Interviewer: The target here is an addiction module antitoxin, and its binding site poses a mixed problem: greasy and aromatic side chains lie along a helix, with acids and bases scattered between them. How does a small three-helix protein cover the grease without leaving charges badly matched? These are the two starting chains.
Target: MPRTTTMTIRVSGALSEFVATNVGEDGAYENVSEYIRDLIRRDKERAEREAFDRLKAELNRAYAAPEDSYMPLTAAEVIARNRT
Starting binder: MSEKELEKEIIEFLAKLLLELRQGGKSAETVSKTMVIAIIMIAEEKGLSDKTYQKFLNAVNKVIEKHFSKQ

Co-folded model of the target and the binder:
């Protein structure tokens, strides 16, 4: 079952005017709801990209570590270390 | 493709997989099993040396220990 959420927000001043430039006759979005969904999607994608970059950097650092810091590990040992 | 480029591609794949598992709320045990299987499959497909395989296992183990809860 897909989960849905209804949100209500108040937007005023310069933010309200900016939203209006993006919606309607001359805007890129047909309505405010589509505009907000796209903003949320973009922020989610940005957050995911940042999380990916962080994990990638950590993995690169671990992979590039000097050979004398490597230990022979079996697949079973990796799994066992993370059971409890 | 060069060995360097292959290693970079493998790192990117493993990082993406780790991200997906973290976003799915998977336990460290589930993450470690999944990551180990992925590394074994990659090592077989790409013909990785035992040394390179060990490097990936060690790297993934370190990241899992740092970023995933064991309880």
């Amino acid at each position: 079952m897909p989960r849905t959420t209804t949100m209500t927000i108040r937007v005023s001043g310069a933010l309200s005017e900016f939203v209006a430039t993006n919606v309607g006759e001359d805007g890129a979005y047909e309505n405010v709801s589509e505009y907000i969904r796209d903003l949320i999607r973009r922020d989610k994608e940005r957050a995911e990209r940042e999380a990916f970059d962080r994990l990638k950097a950590e993995l690169n650092r671990a992979y590039a570590a000097p050979e004398d810091s490597y230990m022979p590990l079996t697949a079973a040992e990796v799994i066992a270390r993370n059971r409890t | 493709m060069s060995e360097k480029e292959l290693e970079k591609e493998i790192i990117e794949f493993l990082a993406k997989l780790l991200l997906e598992l973290r976003q799915g709320g998977k336990s460290a045990e589930t993450v470690s099993k999944t990551m180990v299987i992925a590394i074994i499959m990659i090592a077989e497909e790409k013909g990785l040396s035992d040394k390179t395989y060990q490097k990936f296992l060690n790297a993934v183990n370190k990241v899992i220990e740092k970023h995933f809860s064991k309880q």

Designer: Everything we discuss, structures and outcomes alike, is computed; none of it is measured. In the starting model, the binder's helix 1 lies against the target's Phe52, Leu55, Leu59 and Tyr63. Helix 2 faces Val78, Ile79 and Asn82, and helix 3 runs past Tyr63, Tyr70 and Glu58.

Interviewer: Trial 1 combines S32G, K55E and K66P. What do the old residues do?

Designer: Binder Ser32 packs against the target's Val78, Ile79 and Asn82. Lys55 lies on Tyr63 and Tyr70, and Lys66 forms a salt bridge with Glu58. The triple change is much less likely to bind, by the model, so the parent sequence stays. No dependable placement emerges, leaving no new contacts to read. Proline tends to break helices, so P66 may contribute, but the three effects can't be separated.

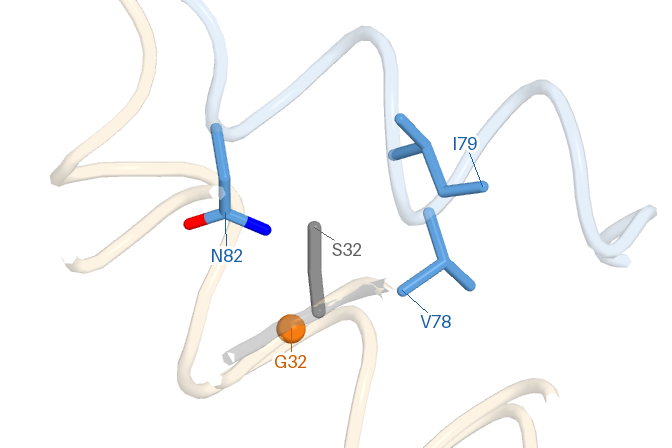
S32G modelled on the earlier pose, with the old side chain gray, the new one orange and target residues Val78, Ile79 and Asn82 blue. Each close-up shows one of several predicted models, with close polar atoms joined by dashes; the text follows the consensus of the predictions, so the two can differ.

Interviewer: Trial 2 moves to helix 1 with A15F and K16S, plus F56Y on helix 3.

Designer: Ala15 nestles against the target's Phe52, Leu55 and Lys56; Lys16 also packs on Phe52, and Phe56 on Tyr63. The calculation strongly disfavors the set, and the parent sequence is kept. Again the model finds no reliable pose. Phenylalanine is far bulkier than alanine, so crowding at 15 is a plausible cause, though not an isolated one.

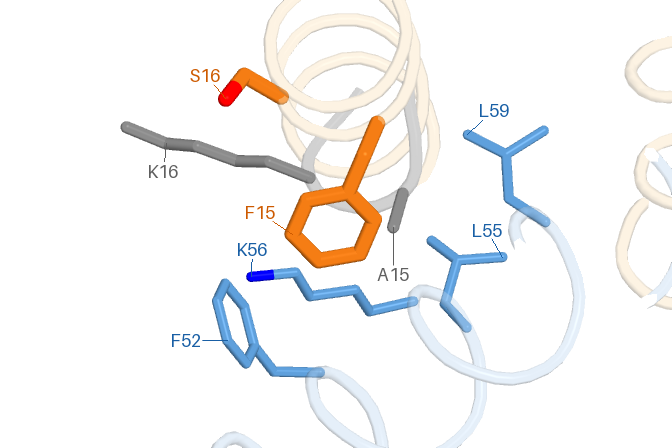
A15F and K16S beside target residues Phe52, Leu55, Lys56 and Leu59.

Interviewer: Trial 3 pairs K16Q with K70R. What is at stake?

Designer: Lys16's packing on Phe52, and a hydrogen bond from Lys70's side chain to the backbone of the target's Arg81. The pair is predicted to be tolerated, with no clear change, and isn't carried forward. Gln16 still packs on Phe52, while Arg70 has no steady partner. The lost hydrogen bond seems to matter little here.

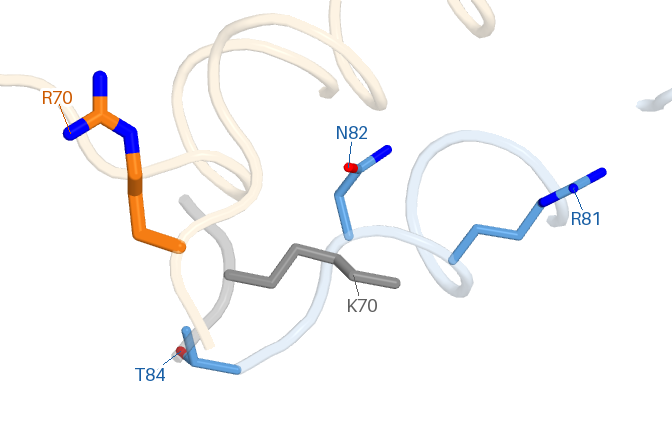
K70R near target residues Arg81, Asn82 and Thr84.

Interviewer: In trial 4, S32E and A59Y both enlarge a small side chain.

Designer: Ser32 sits by Val78, Ile79 and Asn82 of the target, and Ala59 against its Ala62 and Tyr63. A large predicted loss follows, and the parent sequence stands. There is no trustworthy pose to inspect. Tyrosine may be too big where alanine fits closely, but S32E could equally be to blame.

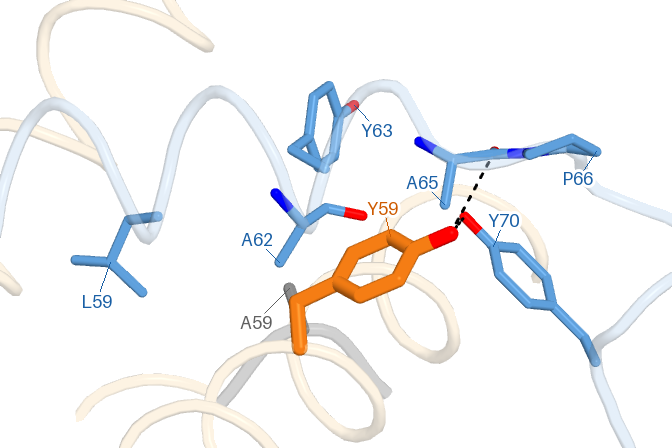
A59Y among target residues Leu59, Ala62, Tyr63, Ala65, Pro66 and Tyr70.

Interviewer: Trial 5 has A15L, Q23D and V63L. Two of those simply add grease.

Designer: Ala15 touches Phe52, Leu55 and Lys56, Val63 packs on Glu58 and Leu59, and Gln23 hydrogen-bonds to the target's Glu48. Together the changes are predicted to be severely damaging and are dropped. Leu15 and Leu63 keep their predecessors' contacts, but Asp23 loses Glu48. Two acids repel, which may explain that lost contact, if not the whole result.

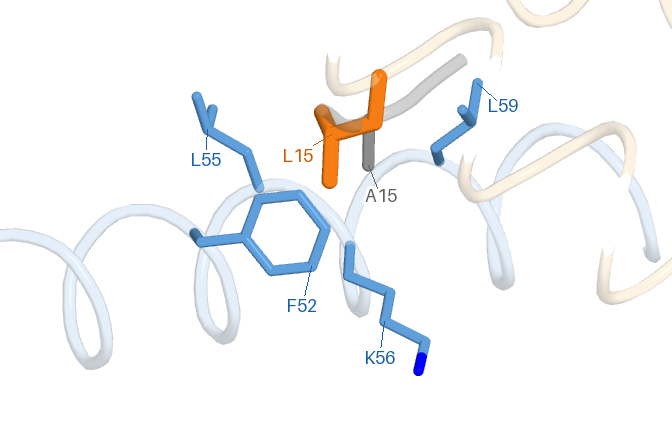
A15L facing target residues Phe52, Leu55, Lys56 and Leu59.

Interviewer: Trial 6 tries K33R and Q54M.

Designer: Lys33 packs on the target's Ile79, and Gln54's side chain hydrogen-bonds to the backbone of Leu73. The model sees no real difference, so the parent sequence remains. Arg33 still covers Ile79 but comes near Arg83, a like charge. Met54 gives up the hydrogen bond for slight contact with Pro72 and Leu73. Neither loss appears critical.

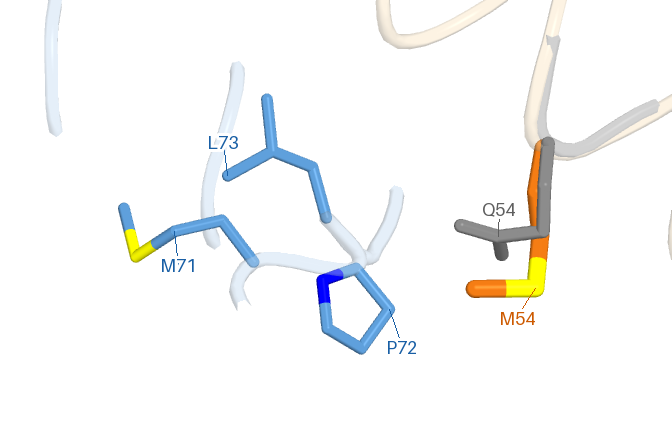
Q54M beside target residues Met71, Pro72 and Leu73.

Interviewer: Trial 7 brings back K16Q and adds A28Q and K33E.

Designer: Lys16 lies on Phe52, Ala28 on Asn82 and Lys33 on Ile79, all target residues. The set is tolerated by the calculation, roughly level with the parent sequence, and isn't adopted. Gln16 and Glu33 keep their packing, and Gln28 adds a hydrogen bond to Asn82. An amide suits that polar neighbor, but no overall gain shows here.

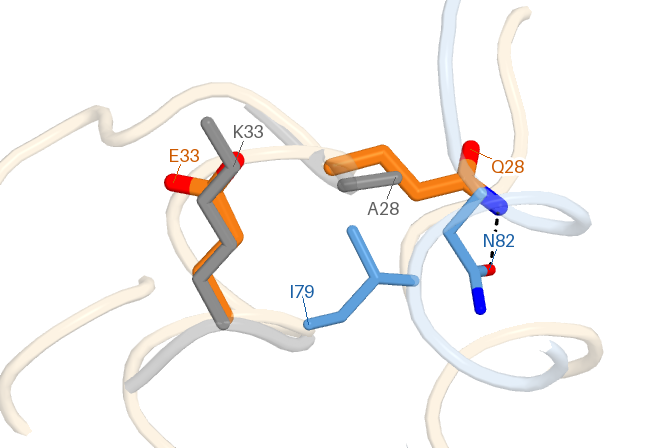
A28Q and K33E near target residues Ile79 and Asn82.

Interviewer: Trial 8 is E7L, E12D and K55R.

Designer: Glu7 hydrogen-bonds to and packs on the target's Tyr63, Glu12 forms a salt bridge with Lys56, and Lys55 packs on Tyr63 and Tyr70. This too comes out about even, and the parent sequence stays. Arg55 gains a salt bridge with Glu67 and hydrogen bonds to Tyr70 and to the backbone of Tyr63 and Ala65. Leu7 loses its hydrogen bond, and Asp12 keeps only the salt bridge. The gains and losses may offset each other.

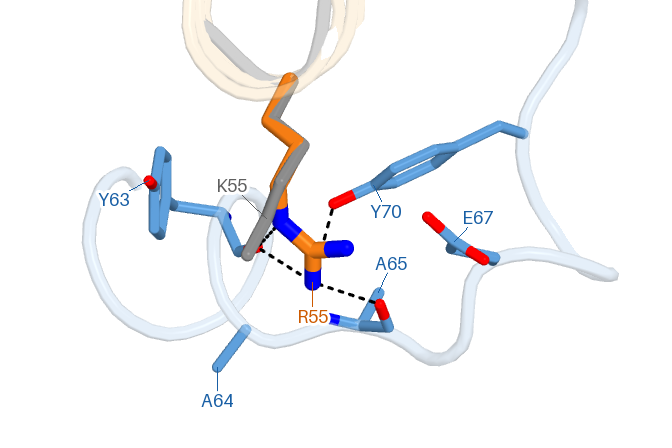
K55R among target residues Tyr63, Ala64, Ala65, Glu67 and Tyr70.

Interviewer: Trial 9 makes E7Q and F56Y, both facing Tyr63.

Designer: Glu7 hydrogen-bonds to that target residue, and Phe56 packs against it. The pair is neither favored nor disfavored, and isn't carried forward. Both new residues still pack on Tyr63, though Gln7 loses the hydrogen bond. Tyr56 remains aromatic, which probably helps it fit. That makes F56Y a less likely culprit in trial 2.

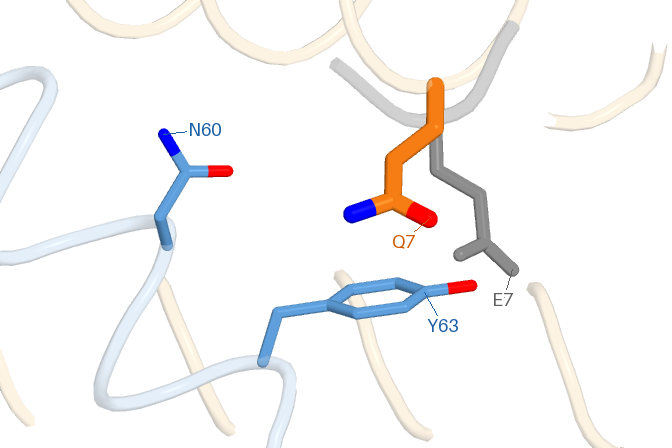
E7Q by target residues Asn60 and Tyr63.

Interviewer: Trial 10 joins K16Q and A28Q with E65Q.

Designer: Lys16 packs on the target's Phe52 and Ala28 on Asn82, while Glu65 only grazes Arg81. This trio is more likely to bind, by the model, and becomes the parent sequence. Gln28 hydrogen-bonds to Asn82. Gln65's side chain does the same, and also bonds to Arg81's backbone. Since K16Q and A28Q are also in trial 7, which stays level, E65Q may make the difference, but K33E differs too.

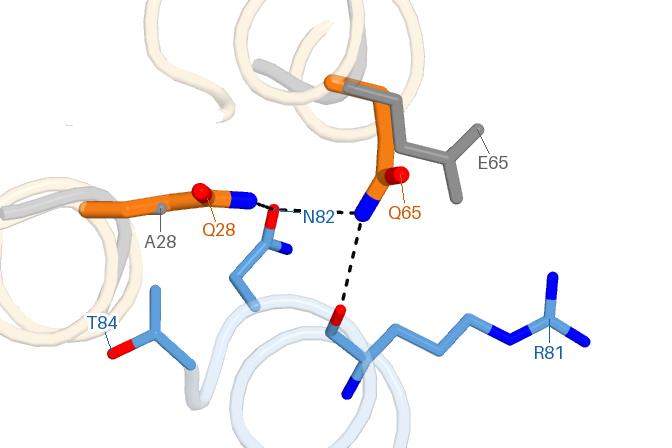
A28Q and E65Q around target residues Arg81, Asn82 and Thr84.

Interviewer: On that new parent, trial 11 tests A15F, K33V and Y53Q.

Designer: Ala15 fits against Phe52, Leu55 and Lys56, Lys33 covers Ile79, and Tyr53 has only marginal contact with the target's Ala75. The prediction drops sharply, and the parent sequence is retained. No dependable pose results. A15F also appears in trial 2's large loss, which fits crowding at 15, though it has company both times.

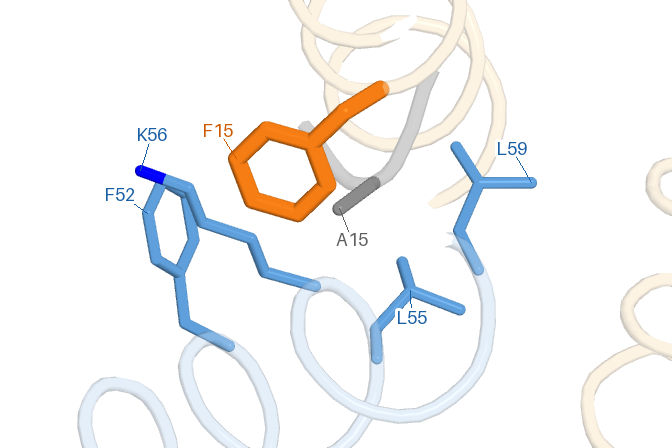
A15F against target residues Phe52, Leu55, Lys56 and Leu59.

Interviewer: Trial 12 has L14Y, T52H and K66Y.

Designer: Leu14 and Thr52 have slight contact with the target's Leu59 and Tyr63, respectively, while Lys66 pairs with Glu58. The changes are predicted to be tolerated, without advantage, so the parent sequence holds. Tyr66 loses Glu58, and Gln65 loses its hydrogen bonds as well. The contacts don't explain why the outcome holds steady.

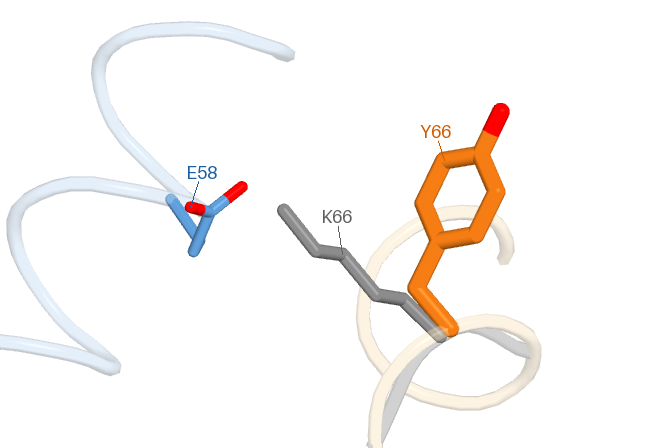
K66Y near target residue Glu58.

Interviewer: Trial 13 is Q23L with H67E. One removes a polar group; the other adds a charge.

Designer: Gln23 hydrogen-bonds to Glu48, and His67 packs on Leu55 and Glu58, all on the target. The calculation favors the pair, a plain gain, and it joins the parent sequence. Leu23 still packs on Glu48, without the hydrogen bond. Glu67 forms a salt bridge with Arg54, though it also sits near the acidic Glu58. The opposite charges offer a likely reason, but the two changes are never separated.

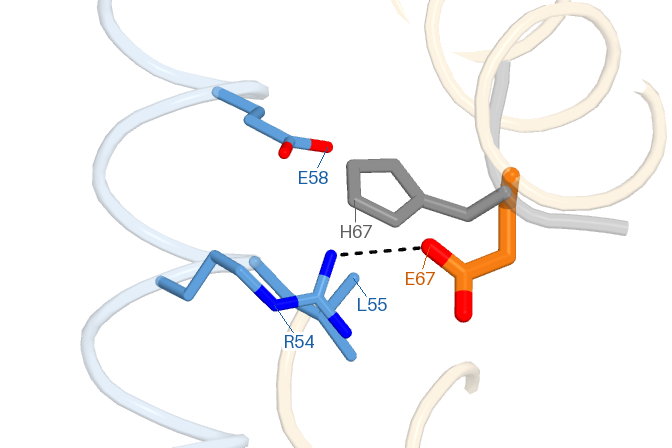
H67E beside target residues Arg54, Leu55 and Glu58.

Interviewer: Trial 14 revisits two altered positions, with Q28K and E67Q.

Designer: In the current parent, Gln28 hydrogen-bonds to the target's Asn82, and Glu67 pairs with Arg54. The double change is less likely to bind, by the model, and is discarded. Lys28 packs on Asn82 without the hydrogen bond. Gln67 reaches Leu55 and Glu58 but gives up the salt bridge. Losing that charge pair may hurt, though Q28K shares the blame.

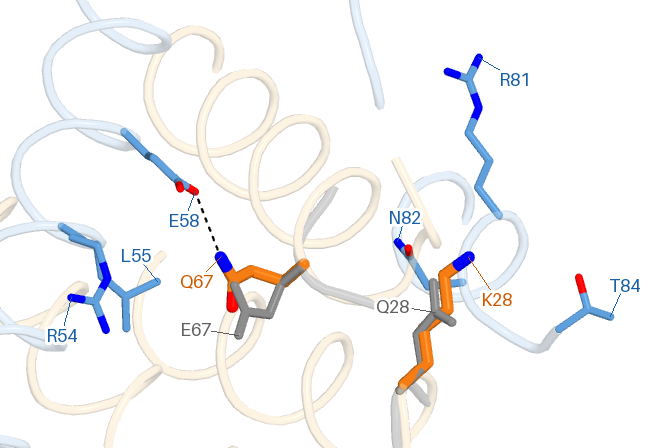
Q28K and E67Q near target residues Arg54, Leu55, Glu58, Arg81, Asn82 and Thr84.

Interviewer: Trial 15 combines E7K, E29W and F56P.

Designer: Glu7 and Phe56 both contact Tyr63. Glu29 forms a salt bridge with the target's Arg83 and a backbone-to-backbone hydrogen bond with Asn82. The calculation puts the set far behind the parent sequence, which remains. Trp29 packs on Ile79 and Arg83 and keeps the backbone bond, but not the salt bridge. Lys7 and Pro56 still touch Tyr63, yet Lys51 loses its salt bridge with Glu67. Proline within helix 3 is one plausible source of strain.

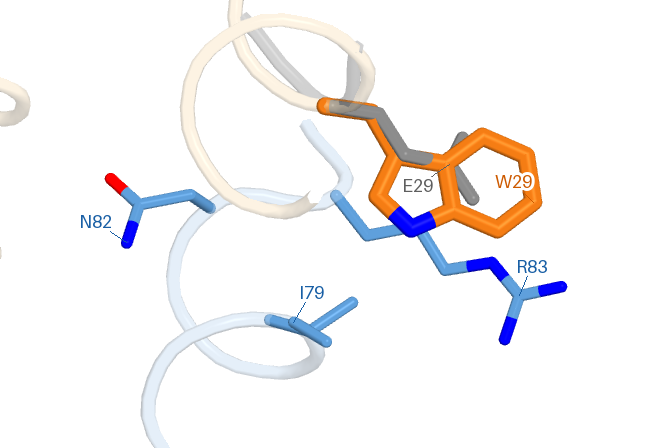
E29W by target residues Ile79, Asn82 and Arg83.

Interviewer: Trial 16 offers S32K, L57F and E67I.

Designer: Ser32 packs on Asn82, Leu57 on Thr74, Ala75 and Val78, and Glu67 pairs with Arg54, all on the target. The result is a large predicted loss, and the parent sequence stays. The binder shifts: Lys32 and Phe57 lose steady contact, while Ile67 packs on Leu55. Added bulk at 32 and 57 may drive the shift, but the trial can't say which matters.

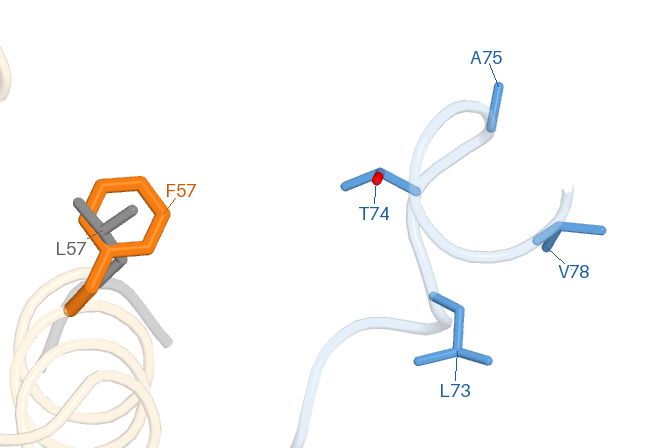
L57F near target residues Leu73, Thr74, Ala75 and Val78.

Interviewer: Trial 17 makes K33E and M41E.

Designer: Lys33 packs on the target's Ile79; Met41 has no steady target contact. The outcome is level with the parent sequence, so neither change is kept. Glu33 still packs on Ile79, and Glu41 touches nothing. Charge at 33 seems to matter little, since arginine is tolerated there too.

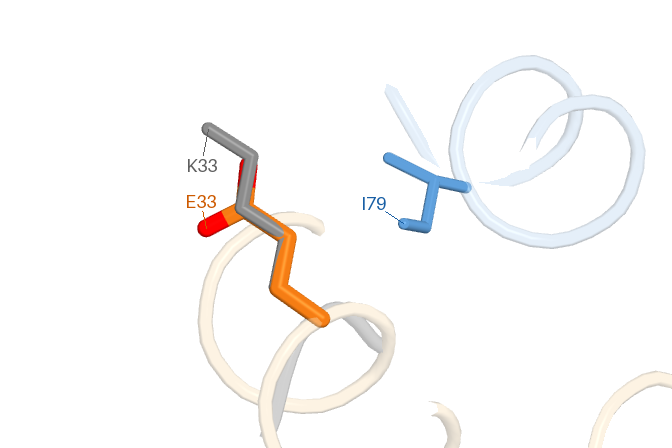
K33E beside target residue Ile79.

Interviewer: Which sequence stands at the end?

Designer: The parent from trial 13, carrying K16Q, Q23L, A28Q, E65Q and H67E. By the model, it is much more likely to bind than the starting design.
Final binder: MSEKELEKEIIEFLAQLLLELRLGGKSQETVSKTMVIAIIMIAEEKGLSDKTYQKFLNAVNKVIQKEFSKQ

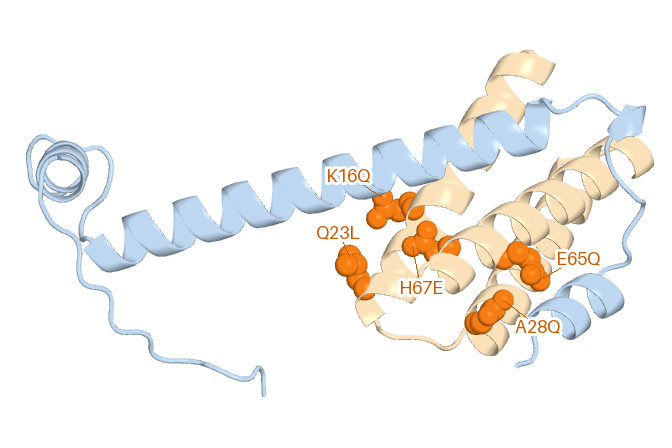
The whole final complex, with the target pale blue, the binder pale orange and the side chains that differ from the start as orange spheres.

Interviewer: So what does this target want from a binder?

Designer: The predictions favor a close-fitting greasy core with polar groups matched around it. On the binder, Ala15 and Ala59 sit against the target's Phe52, Leu55, Ala62 and Tyr63. Larger residues there appear only in losing trials, always with other changes, so small is the safer choice. Ser32 likewise fares badly as glycine, glutamate or lysine, never tested alone. Leu57 is best left as it is, and an aromatic at 56 suits Tyr63.

Around that core, glutamines at 28 and 65 can hydrogen-bond near Asn82, and glutamate at 67 can pair with Arg54. Keeping Glu29 opposite Arg83 and Lys51 opposite Glu67 also looks sensible. At 23, leucine belongs to a winning pair and aspartate, facing Glu48, to a losing set. Positions 16 and 33 are more forgiving: glutamine works at 16, and either charge at 33. Above all, the predictions advise against proline inside helix 3 and bulk where a small residue already fits, with the caveat that most of these effects come from combined changes.